A phenylalanine sits on a strand of MraZ, a transcriptional regulator from Bacteroidota, offering its flat, greasy ring to a would-be partner. The rest of the site spreads over nearby strands, loops and helices, mixing hydrophobic side chains with charged ones.

The target sequence is: MYQLLGEYPCKIDAKGRLRLPSGLIDQLPSDERDLFVINRGFEGCLNLYPKKVWDEKTVQINKLNEFDLNSRRFKRAFLNGASHLKKDGADRVNLPNGLLEFAGIKGEAVLAAVNDRVEIWSKEQWKSQMEIDPAEFAKLAQATLGNAGKEGSETAPPMT

The starting design, a 70-residue minibinder, is: SAEERLEEAVRQFYEAMRAHGELVRRRRAAGEDSPEVREEIRESLQKVHRYFNRLMAALDEQVEIERLAQ

Predicted structure:
């Protein structure tokens, strides 16, 4: 699995087309740059996956225990409303209007890479998500500078 | 097993989502909109984000196991 990096302000034209940044495309394997899948995010963003990444995840999602209610809910939420996208020769993908409305995207968006997928946010929602409390920022700086040895144990509890 | 870890991650994610939804509904019904309430909601949302990422990591573990079996 590859790790995508970057935050890219982008514009969406009147036809719903989004030009994917070259900096993002260049991080993908050459045979994974043309086909994507997009679905709804859990917070009014969209999630954009390279097609190969999507296919691998859906194989495993389809194996989830159908007798477990939360697994069935996740499978439905992940798969329903997903759309295949094909990048054109101008590096654009055509976003379905229903997904743009869901995400509140009108003409400006931010693409934020997260591991092997890309989140697509409206500019306004991205600004709201990225407001960082000064105390939290100081905490992040401390973790970066002092993270050697035993301080890691106090950052583990949220995983339980 | 990796399958059990994935199922647990799905459960934990939906529990975090439920807790977040309940918190937001409770604070709005009470008409509360203080900086303290906004921070509480933000922290709850960050927890949801962390659990979603853990779920995706557990899913990626299953993907890797499948690749190695090929």
């Amino acid at each position: 699995m590859y790790q995508l990096l970057g935050e890219y302000p982008c514009k969406i034209d009147a036809k719903g087309r989004l030009r994917l940044p070259s900096g993002l495309i260049d991080q993908l394997p050459s045979d994974e740059r043309d086909l994507f899948v997009i679905n709804r995010g859990f917070e009014g963003c969209l999630n954009l996956y390279p097609k190969k990444v999507w296919d691998e995840k859906t194989v495993q999602i389809n194996k989830l225990n159908e007798f477990d209610l939360n697994s069935r809910r996740f499978k439905r939420a992940f798969l329903n409303g997903a759309s295949h996208l094909k990048k054109d020769g101008a590096d654009r993908v055509n976003l379905p209007n229903g997904l743009l409305e869901f995400a509140g995207i009108k003409g400006e968006a931010v693409l934020a890479a997260v591991n092997d997928r890309v989140e697509i946010w409206s500019k306004e929602q991205w600004k709201s998500q990225m407001e960082i409390d000064p105390a939290e920022f100081a905490k992040l700086a401390q973790a970066t500078l002092g993270n050697a040895g035993k301080e890691g144990s106090e950052t583990a509890p949220p995983m339980t | 097993s990796a399958e059990e870890r994935l199922e647990e991650a799905v459960r934990q994610f939906y529990e975090a989502m439920r807790a977040h939804g309940e918190l937001v509904r409770r604070r709005r019904a009470a008409g509360e909109d203080s900086p303290e309430v906004r921070e509480e909601i933000r922290e709850s949302l960050q927890k949801v984000h962390r659990y979603f990422n853990r779920l995706m990591a557990a899913l990626d573990e299953q993907v890797e196991i499948e690749r190695l079996a090929q």

Everything said here about structures and binding comes from computed predictions, not from measurements.

That phenylalanine is the target's F42, and the binder meets it with F13 and M17 from helix 1 and F52 from helix 2. Each trial mutates the best design so far, called the baseline, and is judged against it.

Does L59S improve binding? The binder's L59, on helix 2, rests against the target's K57, Q60 and I61. No, predicted binding is far worse, and the variant finds no reliable position on the target. Serine is small and polar, so it probably cannot fill the space that leucine occupies along this target helix.

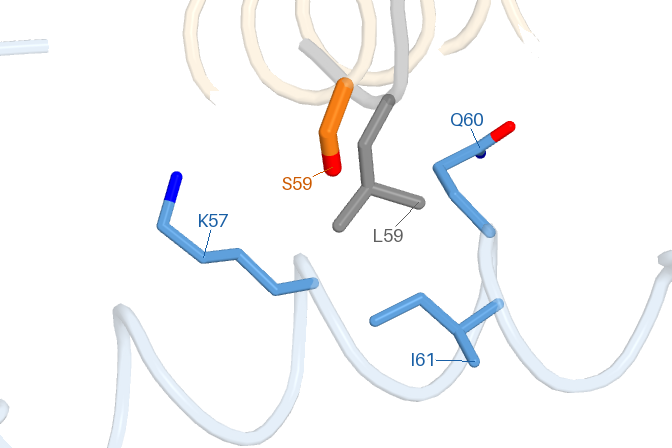
L59S beside the target's K57, Q60 and I61, with the old side chain in gray, the new one in orange and target residues in blue. These views use one predicted model apiece and draw its polar contacts as dashes; the discussion ignores those that don't recur across predictions.

Do R11W and R67H together leave binding increased, decreased or unchanged? The binder's R11, on helix 1, only grazes the target's N70, while R67, on helix 2, lies against the target's M1 and forms a salt bridge with its E56. Predicted binding is decreased. W11 still only grazes N70, H67 makes a hydrogen bond to E56, and the binder shifts so that its V10 leaves N70. Trading a long, charged arginine for a shorter, mostly neutral histidine is a plausible cost, though either mutation could be responsible.

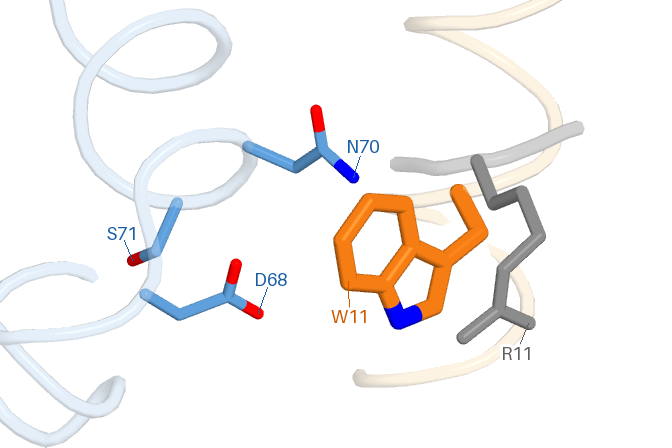
R11W with the target's D68, N70 and S71.

Should we expect R11E with L59V to boost binding? In the binder, R11 brushes the target's N70, and L59 sits against the target's K57, Q60 and I61. No, expect a steep decline, with no dependable model of the complex. The serine result makes position 59 the likelier culprit: valine is hydrophobic, but has less reach than leucine and suits a helix less well. The charge reversal at 11 may also contribute.

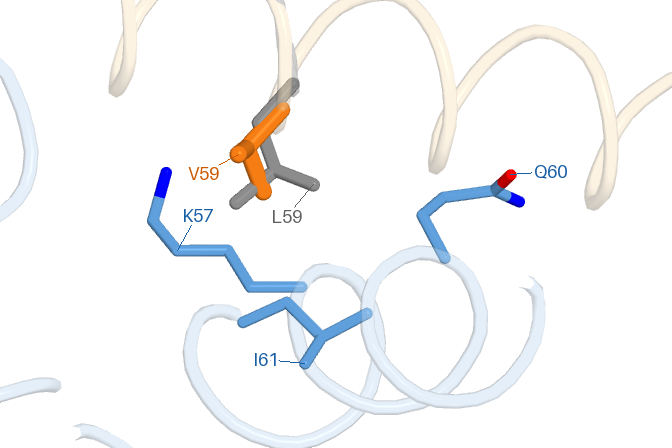
L59V laid onto the baseline's pose, with the target's K57, Q60 and I61.

Does combining V10W and V63K improve binding? The binder's V10, on helix 1, touches the target's N70, and V63, on helix 2, touches the target's M1 and E56. No, the prediction is far worse, and no convincing arrangement emerges. Both mutations put a much longer side chain where a compact one already meets the target, so crowding at either site is a reasonable guess.

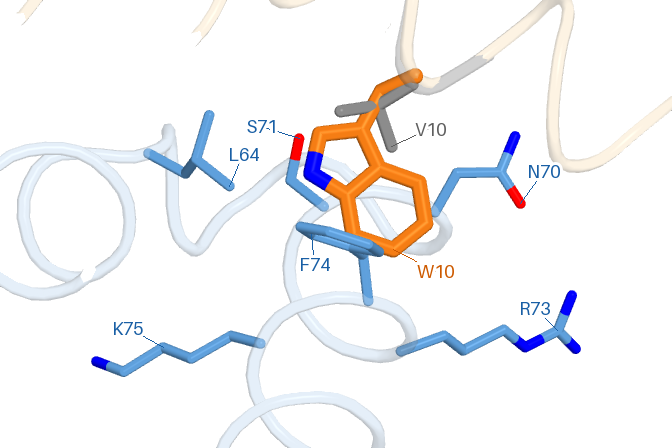
V10W laid onto the baseline's pose, among target residues including L64, N70, R73 and F74.

Is binding higher, lower or unchanged with M56H and Q62T? On the binder's helix 2, M56 leans on the target's K57 and Q62 on the target's Q60. Predicted binding is higher, and both mutations enter the baseline. H56 lies against the target's R117 and hydrogen bonds to it, while T62 keeps the contact with Q60. As the binder resettles, its V63 gains the target's K57 and its L59 loses Q60. The hydrogen bond, the more compact threonine or the altered seating could each explain the gain.

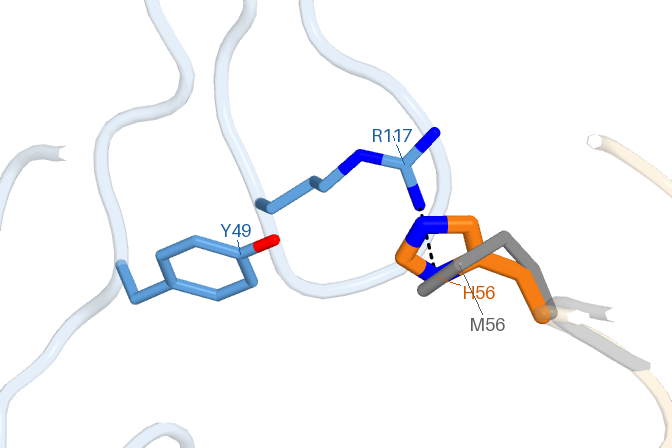
M56H with the target's Y49 and R117.

Should we expect a boost from H56F and D60Q? The binder's H56 hydrogen bonds to the target's R117, and D60, a turn further along, forms a salt bridge with the target's K57 while sitting near its like-charged D116. No, expect about the same binding, so the baseline stays. In a shifted pose, F56 nestles among the target's K57, Q60, I61, F74 and F78, and the new glutamine hydrogen bonds to the target's Q60. Extra packing and relief from repulsion may just offset the two polar interactions given up.

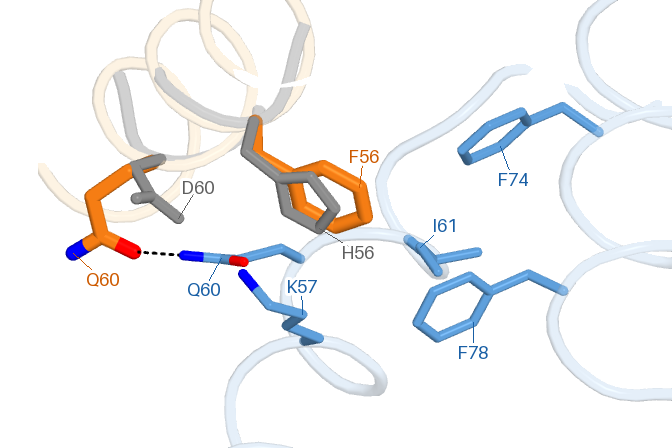
H56F and D60Q with the target's K57, Q60, I61, F74 and F78.

Does Y14R with H49L improve binding? The binder's Y14, on helix 1, lies across the target's N70, R73 and F74. Its H49, on helix 2, contacts the target's F42 and E43, with a hydrogen bond to the latter. No, modelled binding is far worse, and the binder cannot be placed with confidence. Arginine removes an aromatic ring from beside F74 and brings positive charge toward R73, which looks unfavorable, although this trial alone cannot separate the mutations.

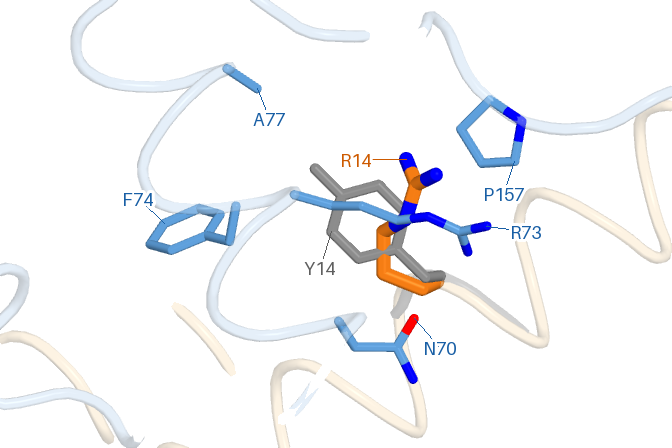
Y14R laid onto the baseline's pose, with target residues including N70, R73 and F74.

Does H49L alone raise binding, lower it or leave it unchanged? Again, the binder's histidine starts out against the target's F42 and hydrogen bonded to its E43. Predicted binding is essentially unchanged, and the baseline keeps H49. The leucine only skims those two residues, and a shift costs the binder's H56 its packing against the target's R117. These contacts appear dispensable, which points to Y14R as the main problem in the previous pair.

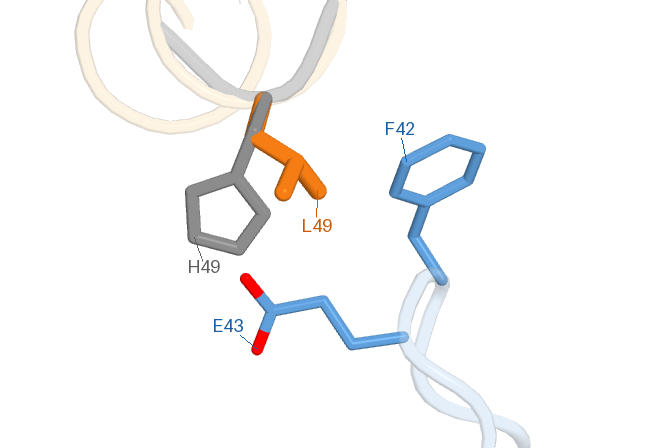
H49L with the target's F42 and E43.

Should we expect R11I and Y14F to strengthen binding? The binder's R11 is at the fringe of the target's N70, while Y14 covers the target's N70, R73 and F74. No, expect a large decline. I11 remains peripheral, and F14 keeps R73 and F74 but loses N70. The whole binder moves: its V48 and H49 come off the target's F42, while its H56 and L59 pick up the target's Y49 and Q60, respectively. The tyrosine hydroxyl may help set the binder's position, though R11I could share the blame.

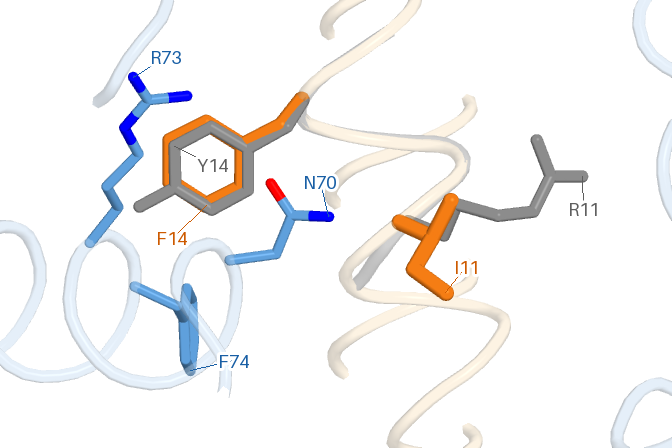
Y14F and R11I with the target's N70, R73 and F74.

Does I41L improve binding? The binder's I41, on helix 2, has no consistent contact with the target. No, it is predicted to be roughly neutral and is not kept. The pose shifts and L41 reaches the target's P134, but this contact outside the main site seems to add little.

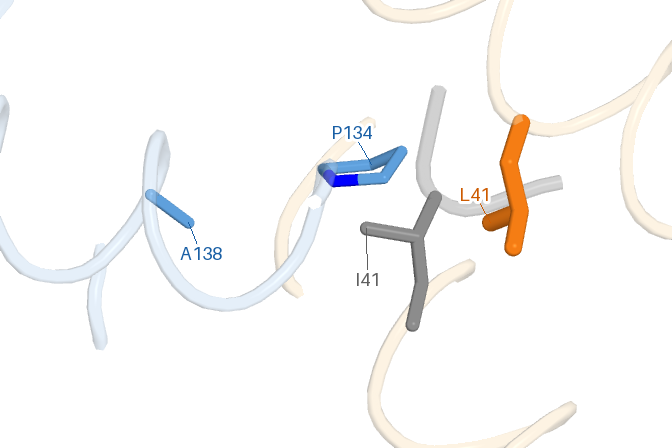
I41L with the target's P134 and A138.

Is binding increased, decreased or unchanged by E7Q with L59S? The binder's E7, on helix 1, hydrogen bonds to the backbone of the target's N65, and L59 now rests on the target's K57 and I61. Computed binding is sharply decreased, with no trustworthy pose. L59S did the same by itself in the starting design, so lost leucine packing is probably explanation enough, and the effect of E7Q stays unknown.

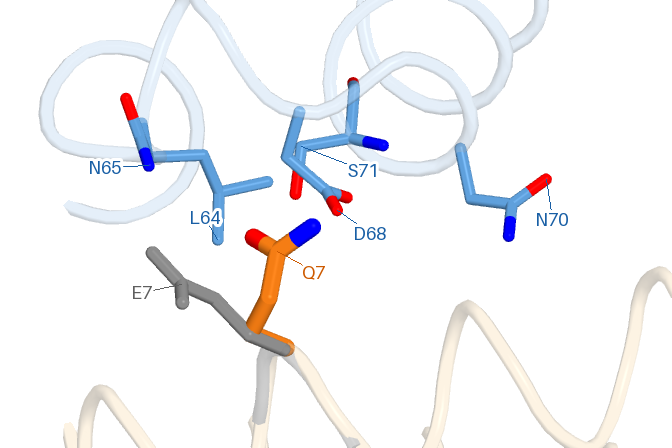
E7Q laid onto the baseline's pose, with target residues including L64, N65 and D68.

Should we expect F52Y and H56M to boost binding? On helix 2, the binder's F52 meets the target's F42, and H56 holds its hydrogen bond to the target's R117. Yes, a boost is predicted, and this becomes the baseline. With the pose adjusted, Y52 keeps F42 and also reaches the target's M159, while the restored M56 only brushes the target's Y49 and R117. Tyrosine may help by preserving aromatic packing while adding reach, but neither mutation is tested alone. The histidine's hydrogen bond is apparently not essential.

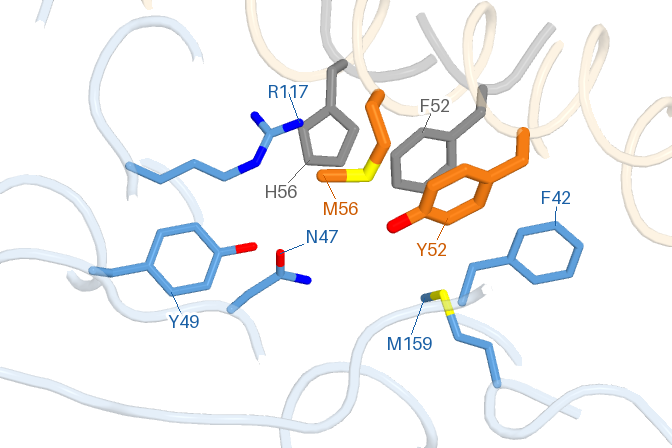
F52Y and H56M with the target's F42, N47, Y49, R117 and M159.

Does R42T improve binding? The binder's R42, on helix 2, makes no lasting contact with the target. No, the prediction is about the same, and arginine stays. The pose moves, but threonine finds no steady partner either, as might be expected of a position outside the interface.

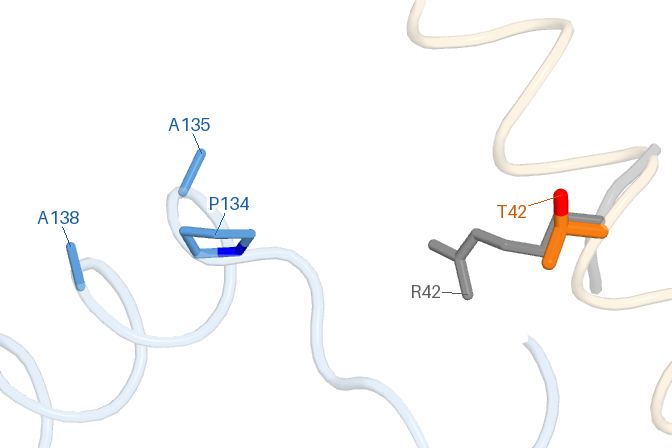
R42T with the target's P134, A135 and A138.

Does R18D leave binding stronger, weaker or unchanged? The binder's R18 sits one turn beyond Y14 on helix 1, without a stable target contact. Predicted binding is stronger, and the mutation joins the baseline. The binder shifts, and D18 forms a salt bridge with the target's R73. The likely reason is charge complementarity: an acid now faces a target arginine from a position that used to be positive itself.

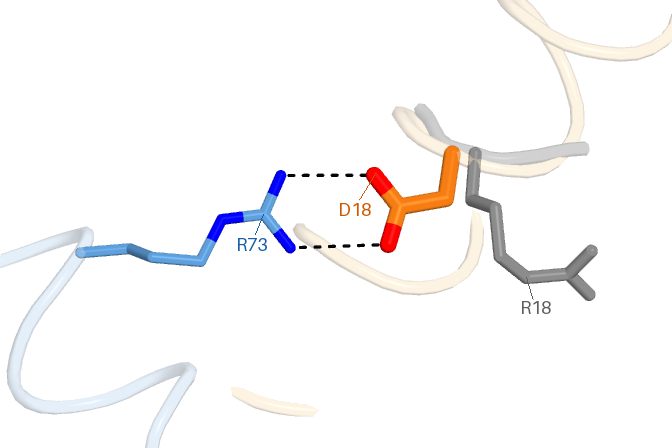
R18D with the target's R73.

Should we expect a boost from D18Y with N53I? The binder's D18 pairs with the target's R73, while its N53, on helix 2, has no regular partner in this baseline. No, expect a decline. Neither new side chain engages the target steadily, and in the shifted pose the binder's D60 loses contact with the target's M1. Removing the salt bridge is the simplest explanation, though N53I may play a part.

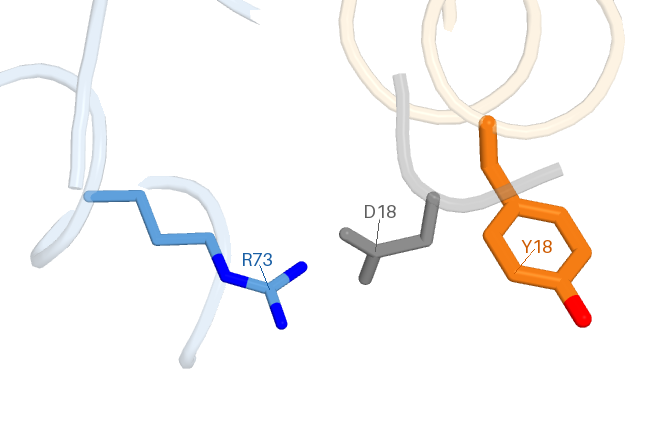
D18Y with the target's R73.

Does L59Y with E64D improve binding? The binder's L59 fits against the target's K57 and I61, and E64, further along helix 2, just reaches the target's M1. No, predicted binding is far worse, with no reliable pose. Tyrosine may be too bulky for the space leucine fills, although a contribution from E64D cannot be excluded.

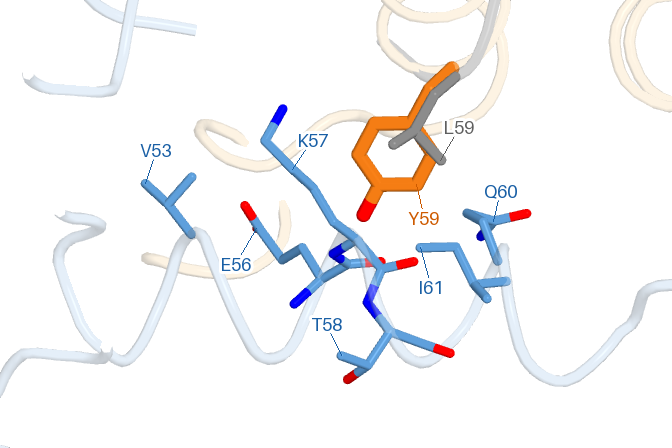
L59Y laid onto the baseline's pose, with target residues including K57, Q60 and I61.

The best design overall carries R18D, F52Y and Q62T, with position 56 back at methionine. Its predicted binding is far better than the starting design's, and its interface is modelled with confidence.

Its sequence is: SAEERLEEAVRQFYEAMDAHGELVRRRRAAGEDSPEVREEIRESLQKVHRYYNRLMAALDETVEIERLAQ

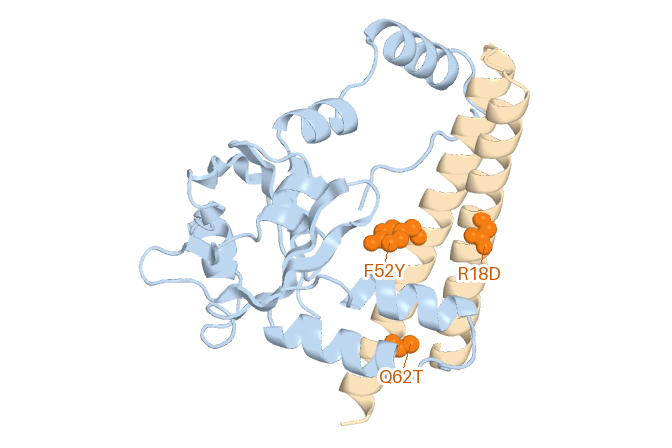
The final complex, with the target in pale blue, the binder in pale orange and side chains that differ from the start as orange spheres.

So what does MraZ want from a binder? The predictions favor covering its two phenylalanines with mostly aromatic and hydrophobic side chains. The binder's F13, M17, V48, H49 and Y52 gather around the target's F42, while the binder's V10, Y14 and L55 meet the target's F74. Tyrosine looks best at binder position 14, where it also hydrogen bonds to the target backbone at R73 and F74. Leucine looks best at 59, against the target's K57 and I61. Every variant altering either position fares far worse in the models, though only L59S is tested alone.

Around that core, the predictions favor opposite charges, most clearly an aspartate at binder position 18 facing the target's R73. The binder's D60, E66 and R67 likewise pair with the target's K57, K63 and E56, and its compact T62 and V63 lie along the same target helix. Binder positions 41, 42, 49 and 56 appear more forgiving. The models argue against shrinking or enlarging L59, replacing Y14, putting large side chains at 10 and 63 together, and giving up the salt bridges at 18 and 67.